The starting design was a nanobody lying across the helices of a four helix bundle protein from Bacteroidota.

Target: MWPLYLADTKNFFIIARGSVTETMEHLSAAYDEKYIDENELNAGDAKCELVFKLVNGYINYLEKSKAQSK

Starting nanobody: DVQLVESGGGLVHPGGSLRLSCAASGRTSSIAAMGWFRQAPGKDREFVAAILWVIGFTYYADSVQGRFTISRDNDKNSVYLQMNSLKPEDTAVYYCAAFTVELGDYGDRASIYWGRGTQVTVSS

The predicted pose of the binder on its target:
Amino acid sequence: MWPLYLADTKNFFIIARGSVTETMEHLSAAYDEKYIDENELNAGDAKCELVFKLVNGYINYLEKSKAQSK
Amino acid sequence: DVQLVESGGGLVHPGGSLRLSCAASGRTSSIAAMGWFRQAPGKDREFVAAILWVIGFTYYADSVQGRFTISRDNDKNSVYLQMNSLKPEDTAVYYCAAFTVELGDYGDRASIYWGRGTQVTVSS
């Protein structure tokens, strides 16, 4: 049986992924409204893209682990 | 591999506070998130709180929301759990966890590393 604390861990990463996406949207809006410049936008987007990949990697790992359990 | 050392547990009266610390060492560059779990006698291990390493997003179990605060110090590869308004039902062994992932051409490699745990006892 898949342990509940891993299900909670997966839920954390899923919610975190949504937070990363929201951050990217806020960066875009801040740039459009001139609160940040293009260099600041690009740096923030690069951080968010890396985090998004890491979070997705962990979600995929947990989903694969769950599928292999009986 | 990642090694985790917890500290800060102890005995406290209801309503009291404790601050747990967890220091990570070893291959810490692959840490995506760190968190705290707990296990009371006769119960399953349960999620308490976690923090996403790069952007600092935090998430808490409903039972501790508003009473516990997770924080990090990236320079020390450390995570902390400030526990306020402690209740007898918070009594448990608290475990630090590090969630690691390495992205690769043949698929992602992920693992969970656990500390040894630190006892928190809330009793009159």

Numbering here is sequential along each chain, not by an antibody scheme. The nanobody's CDR2 covered the target's F12, I15, A16 and V51, its CDR3 reached L54, Y58 and Y61, and its framework met Y5 and D8. All structures and binding changes below were computed, not measured.

The first candidate was Y59V/L103K/D108W. In CDR2, Y59 had hydrogen-bonded to the target's N11 and touched F12 and I15; in CDR3, L103 had met the target's K53 and L54, and D108 its G57. The set was predicted to destabilize the complex greatly. No reliable pose emerged, but valine cannot make that hydrogen bond, and the new lysine may have been repelled by K53.

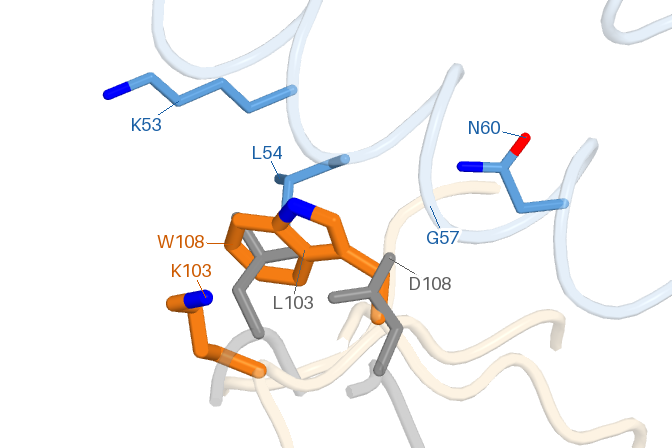
D108W and L103K overlaid on the starting pose near target K53, L54, G57 and N60, with old side chains gray, new ones orange and target residues blue. Dashes in these pictures mark polar contacts in a single prediction; a bond that most other predictions lack is treated as absent in the text.

F99V/D108Q changed two CDR3 residues: F99, which had rested against the target's T9, F13 and Y58, and D108, beside its G57. Strong destabilization was predicted. The binding mode became uncertain, perhaps because valine could not fill the space between the target's aromatic rings.

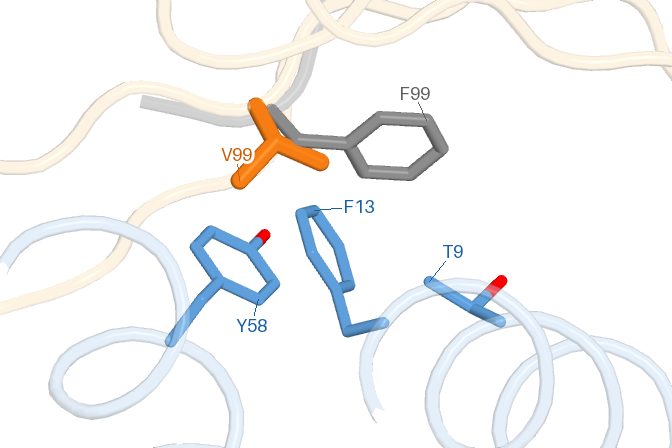
F99V overlaid on the starting pose beside target T9, F13 and Y58.

I112T replaced a CDR3 residue that had only grazed the target's L6 and Y58. This single change was predicted to destabilize the complex severely. It left no trustworthy pose, which such marginal contacts did not explain.

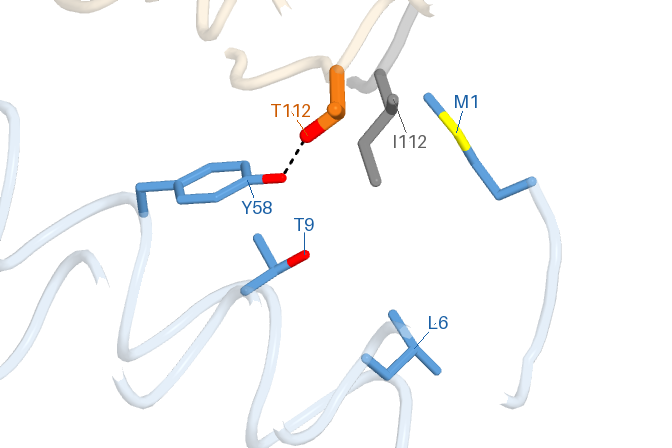
I112T with target M1, L6, T9 and Y58.

Next came A50L/I51V/L52R in CDR2. A50 had sat against the target's F12, I51 had brushed it, and L52 had touched A16, V51 and V55. The prediction was a much less stable complex. With no dependable structure, I could only suspect crowding at F12 or the cost of burying arginine among nonpolar residues.

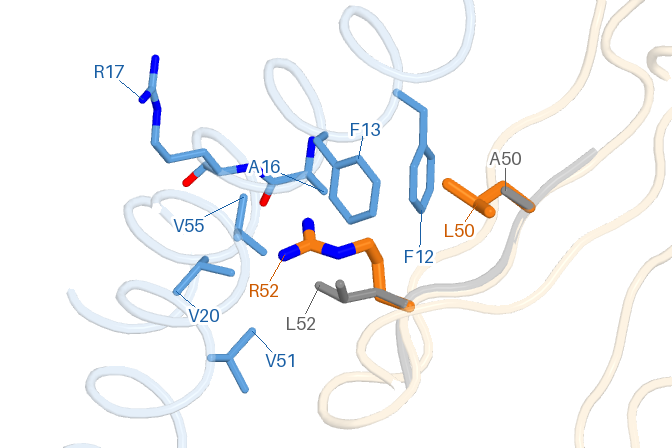
L52R and A50L overlaid on the starting pose near target F12, A16, V51 and V55.

L52R/F57V paired that arginine with a change to CDR2's F57, whose ring had covered the target's F12, I15, A16 and S19. It too was predicted to destabilize the complex heavily. The pose was unresolved, and both a buried charge and lost ring surface were plausible causes.

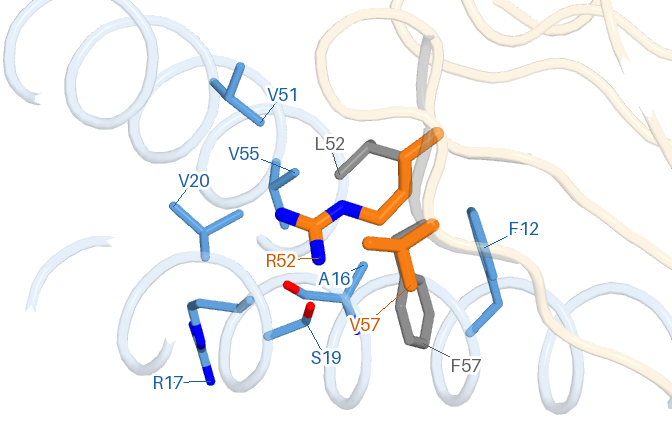
L52R and F57V overlaid on the starting pose near target F12, A16, S19, V51 and V55.

I51F/Y59V enlarged the residue skimming the target's F12 and shortened the one bonded to its N11. A large loss of stability was predicted. Again no pose was convincing. Both candidates carrying Y59V had now fared this way, suggesting the tyrosine mattered, though it was never changed alone.

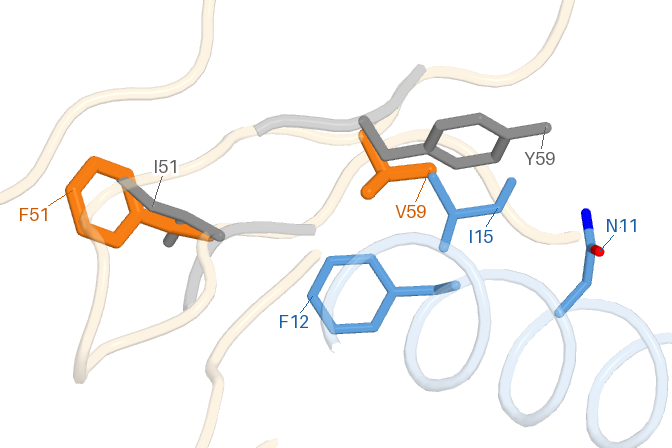
Y59V and I51F overlaid on the starting pose beside target N11, F12 and I15.

A50G/F57M altered two CDR2 residues that shared the target's F12. The pair was predicted to destabilize the complex. G50 made no lasting contact, M57 kept only the target's S19, and the binder's L52 came away from V51 and V55. Despite new contacts elsewhere, uncovering F12 was probably costly.

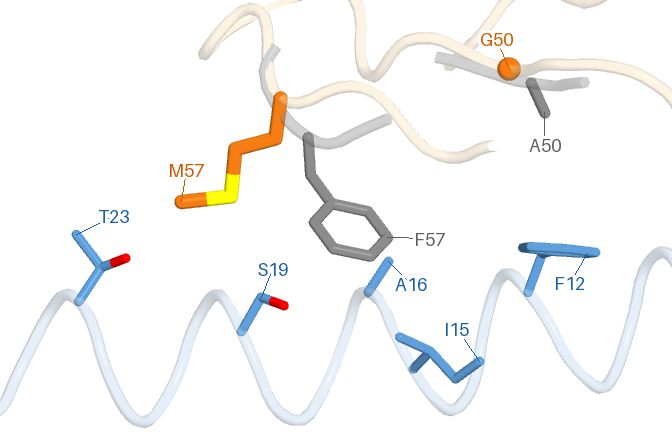
F57M and A50G with target F12, I15, A16, S19 and T23.

F57L/S111A changed the same ring along with CDR3's S111, which had made a backbone hydrogen bond to the target's Y58. Predicted stability fell. L57 retained only the target's A16, and A111 merely brushed Y58 without the bond. Leucine seemed a poor substitute for a broad ring, although either change could have been responsible.

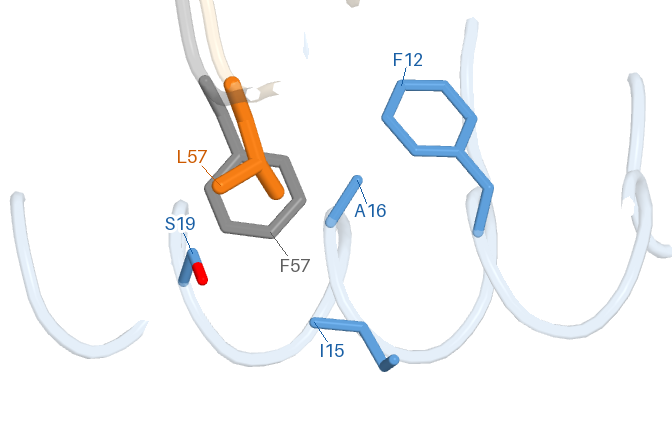
F57L with target F12, I15, A16 and S19.

In V101N/A110P, both in CDR3, the valine had touched the target's L54 and G57, and the alanine its Y58 and Y61. This candidate was predicted to stabilize the complex and became the running best. N101 hydrogen-bonded to the backbone of the target's L54 and touched L54 and Y58, while P110 kept both tyrosine contacts. The binder's T100 gained a backbone bond to Y58, and its A32 reached L54. The added bonds and a proline-stiffened loop may both have helped.

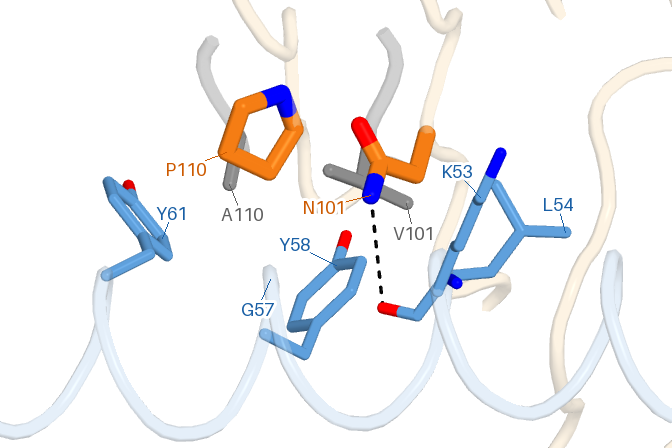
V101N and A110P with target K53, L54, G57, Y58 and Y61.

On that background, A33S/I112E changed a CDR1 alanine against the target's F12 and F13, plus the isoleucine grazing L6 and Y58. Predicted stability was essentially unchanged, so neither was kept. S33 held the same contacts, E112 only skimmed the target's Y5, L6 and Y58, and the binder's T100 lost its bond. The polar groups apparently found no strong partner.

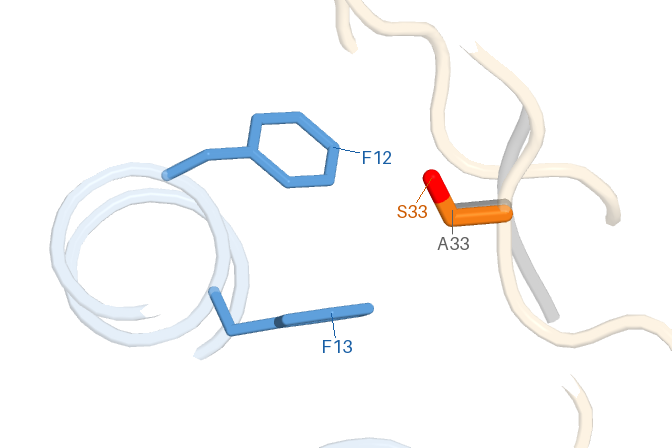
A33S beside target F12 and F13.

A32F/R109K/I112E came next. CDR1's A32 had touched only the target's L54, CDR3's R109 had made no persistent contact, and I112 had lain loosely by L6 and Y58. The trio was predicted to stabilize the complex greatly and became the running best. F32 spread across the target's F13, L54, V55 and Y58, E112 now hydrogen-bonded to Y58 and Y61, and K109 stayed clear. Filling a hydrophobic patch and engaging the tyrosines were likely reasons, though their shares could not be separated.

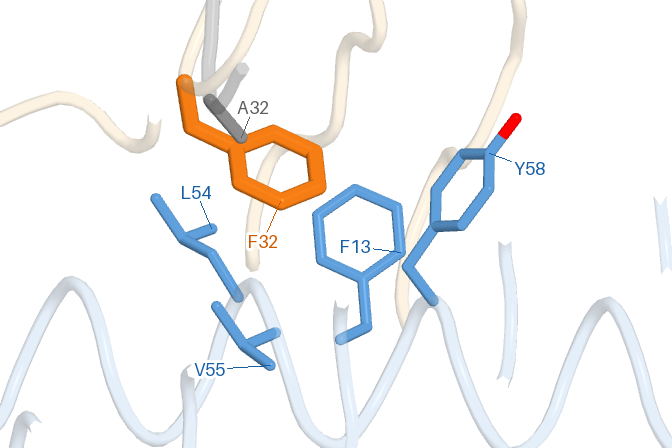
A32F among target F13, L54, V55 and Y58.

N101V/E112I restored two original residues, replacing those bonded to the target's L54 backbone and to Y58 and Y61. The complex was predicted to be sharply destabilized. V101 touched only the target's Y58, I112 grazed L6, and the binder's L103 lost L50, K53 and L54. Together, the two polar side chains had probably anchored CDR3.

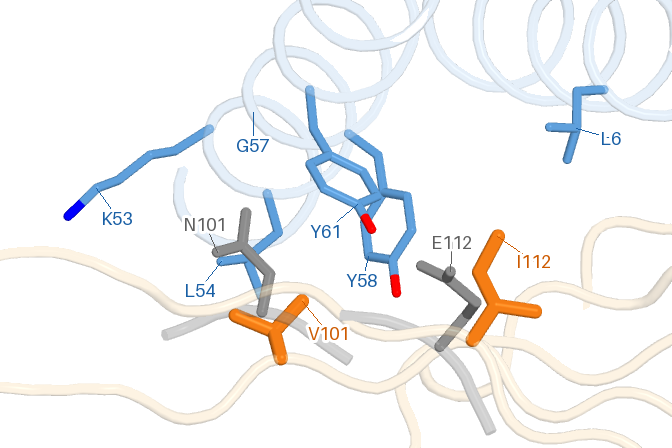
N101V and E112I with target L6, L54, Y58 and Y61.

T100F/L103Y put rings into CDR3, where T100 had been in faint contact with the target's Y58 and L103 had lain along L50, K53 and L54. Destabilization was predicted. F100 gained nothing and Y103 only brushed L54, suggesting that leucine fitted this helix surface better.

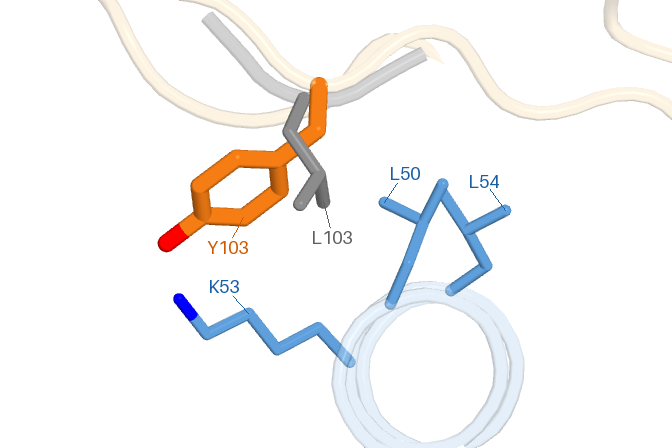
L103Y beside target L50, K53 and L54.

F32I/V54E/E102W spanned all three loops. F32 had filled the patch around the target's F13, V54 had touched K47 and V51, and E102 had skimmed L54. Predicted stability held about level, and the running best stayed. I32 lost the target's V55, the binder's E54 formed a salt bridge with K47, and W102 remained peripheral. The charge pair may have offset reduced packing.

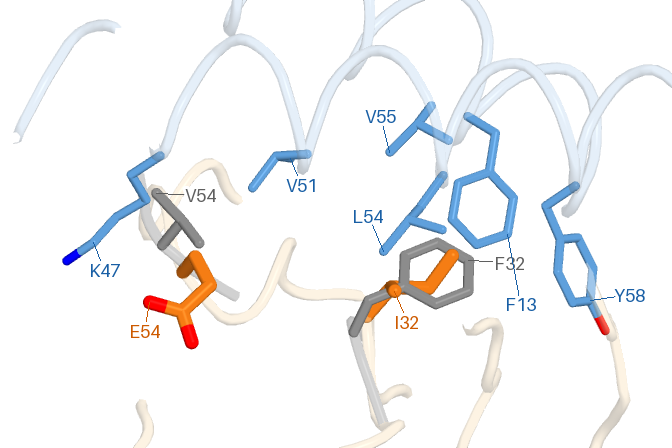
F32I and V54E with target F13, K47, V51, L54, V55 and Y58.

F32L/I55L/F99M replaced both rings adjoining the target's F13 and Y58, plus the CDR2 isoleucine against S19, V20 and T23. These changes were predicted to destabilize the complex drastically. No credible pose remained. Since isoleucine had been tolerated at position 32, I suspected F99M or the combined loss of both rings.

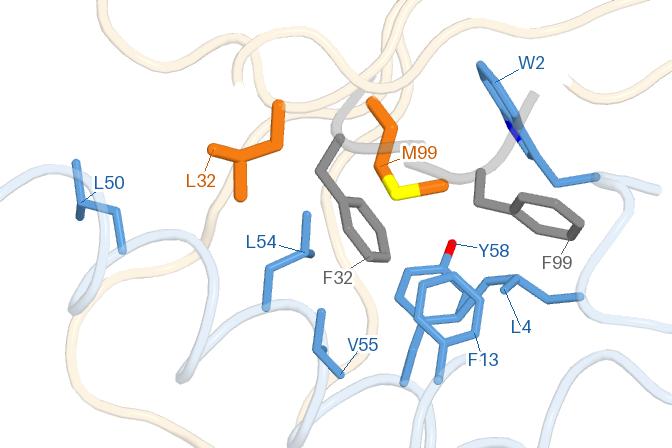
F32L and F99M overlaid on the running best's pose near target F13, L54, V55 and Y58.

A50V/L103V enlarged the alanine against the target's F12 and shortened the leucine along L50, K53 and L54. Predicted stability dropped steeply. V50 lost F12 and just grazed F13, V103 kept only K53, and the binder's L52 and I55 shed contacts. Valine may have been too bulky at one site and too short at the other.

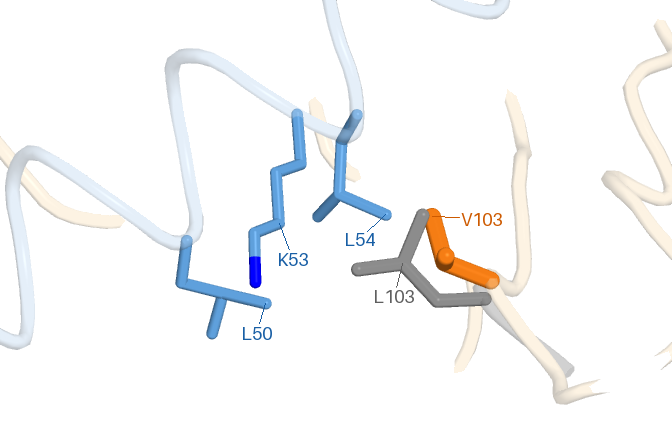
L103V beside target L50, K53 and L54.

A33S was also tried alone, where the alanine now touched just the target's F13. It was predicted to stabilize the complex and became the running best. S33 kept that same contact, so the interface offered no clear explanation.

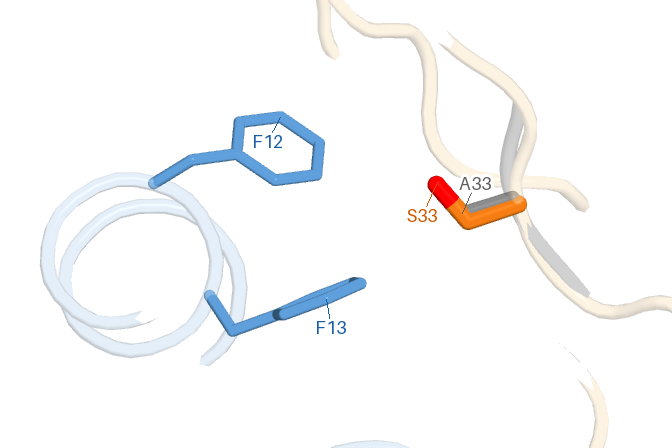
A33S with target F12 and F13.

The best design overall carried A32F/A33S/V101N/R109K/A110P/I112E and was predicted, with a confidently modelled interface, to form a far more stable complex than the start.

Final nanobody: DVQLVESGGGLVHPGGSLRLSCAASGRTSSIFSMGWFRQAPGKDREFVAAILWVIGFTYYADSVQGRFTISRDNDKNSVYLQMNSLKPEDTAVYYCAAFTNELGDYGDKPSEYWGRGTQVTVSS

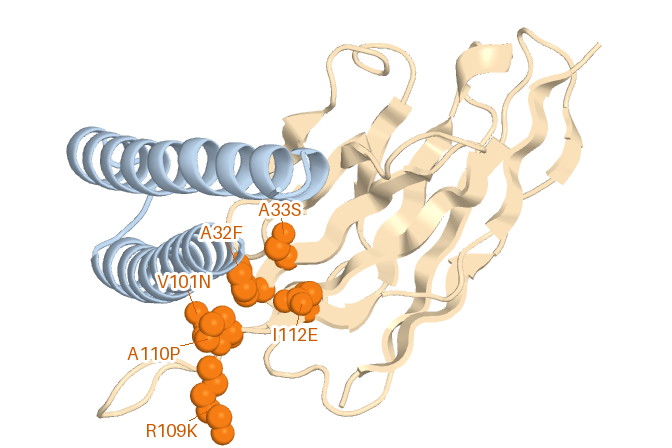
The final complex, with the target pale blue, the nanobody pale orange and changed side chains as orange spheres.

For this target, the predictions favored broad hydrophobic coverage edged by hydrogen bonds. The target's F12 and its neighbors suited the binder's aromatic F57 and Y59, with alanine at 50 and Y59 bonded to N11. The patch around the target's F13, L54, V55 and Y58 suited F99 and a large hydrophobe at 32, with a small serine at 33. Leucines at 52 and 103 covered the helix running through the target's L50 to V55, while framework F37, R45 and W114 held its Y5. The favored CDR3 had N101 bonded to the target's L54 backbone, and P110, S111 and E112 engaging its Y58 and Y61.

The predictions argued against threonine at 112 and against candidates that removed the rings at 57, 59 or 99, put arginine at 52, resized 50 or 103, or made both 101 and 112 nonpolar again. Most of those changes came in groups, so the evidence against any one of them was less certain.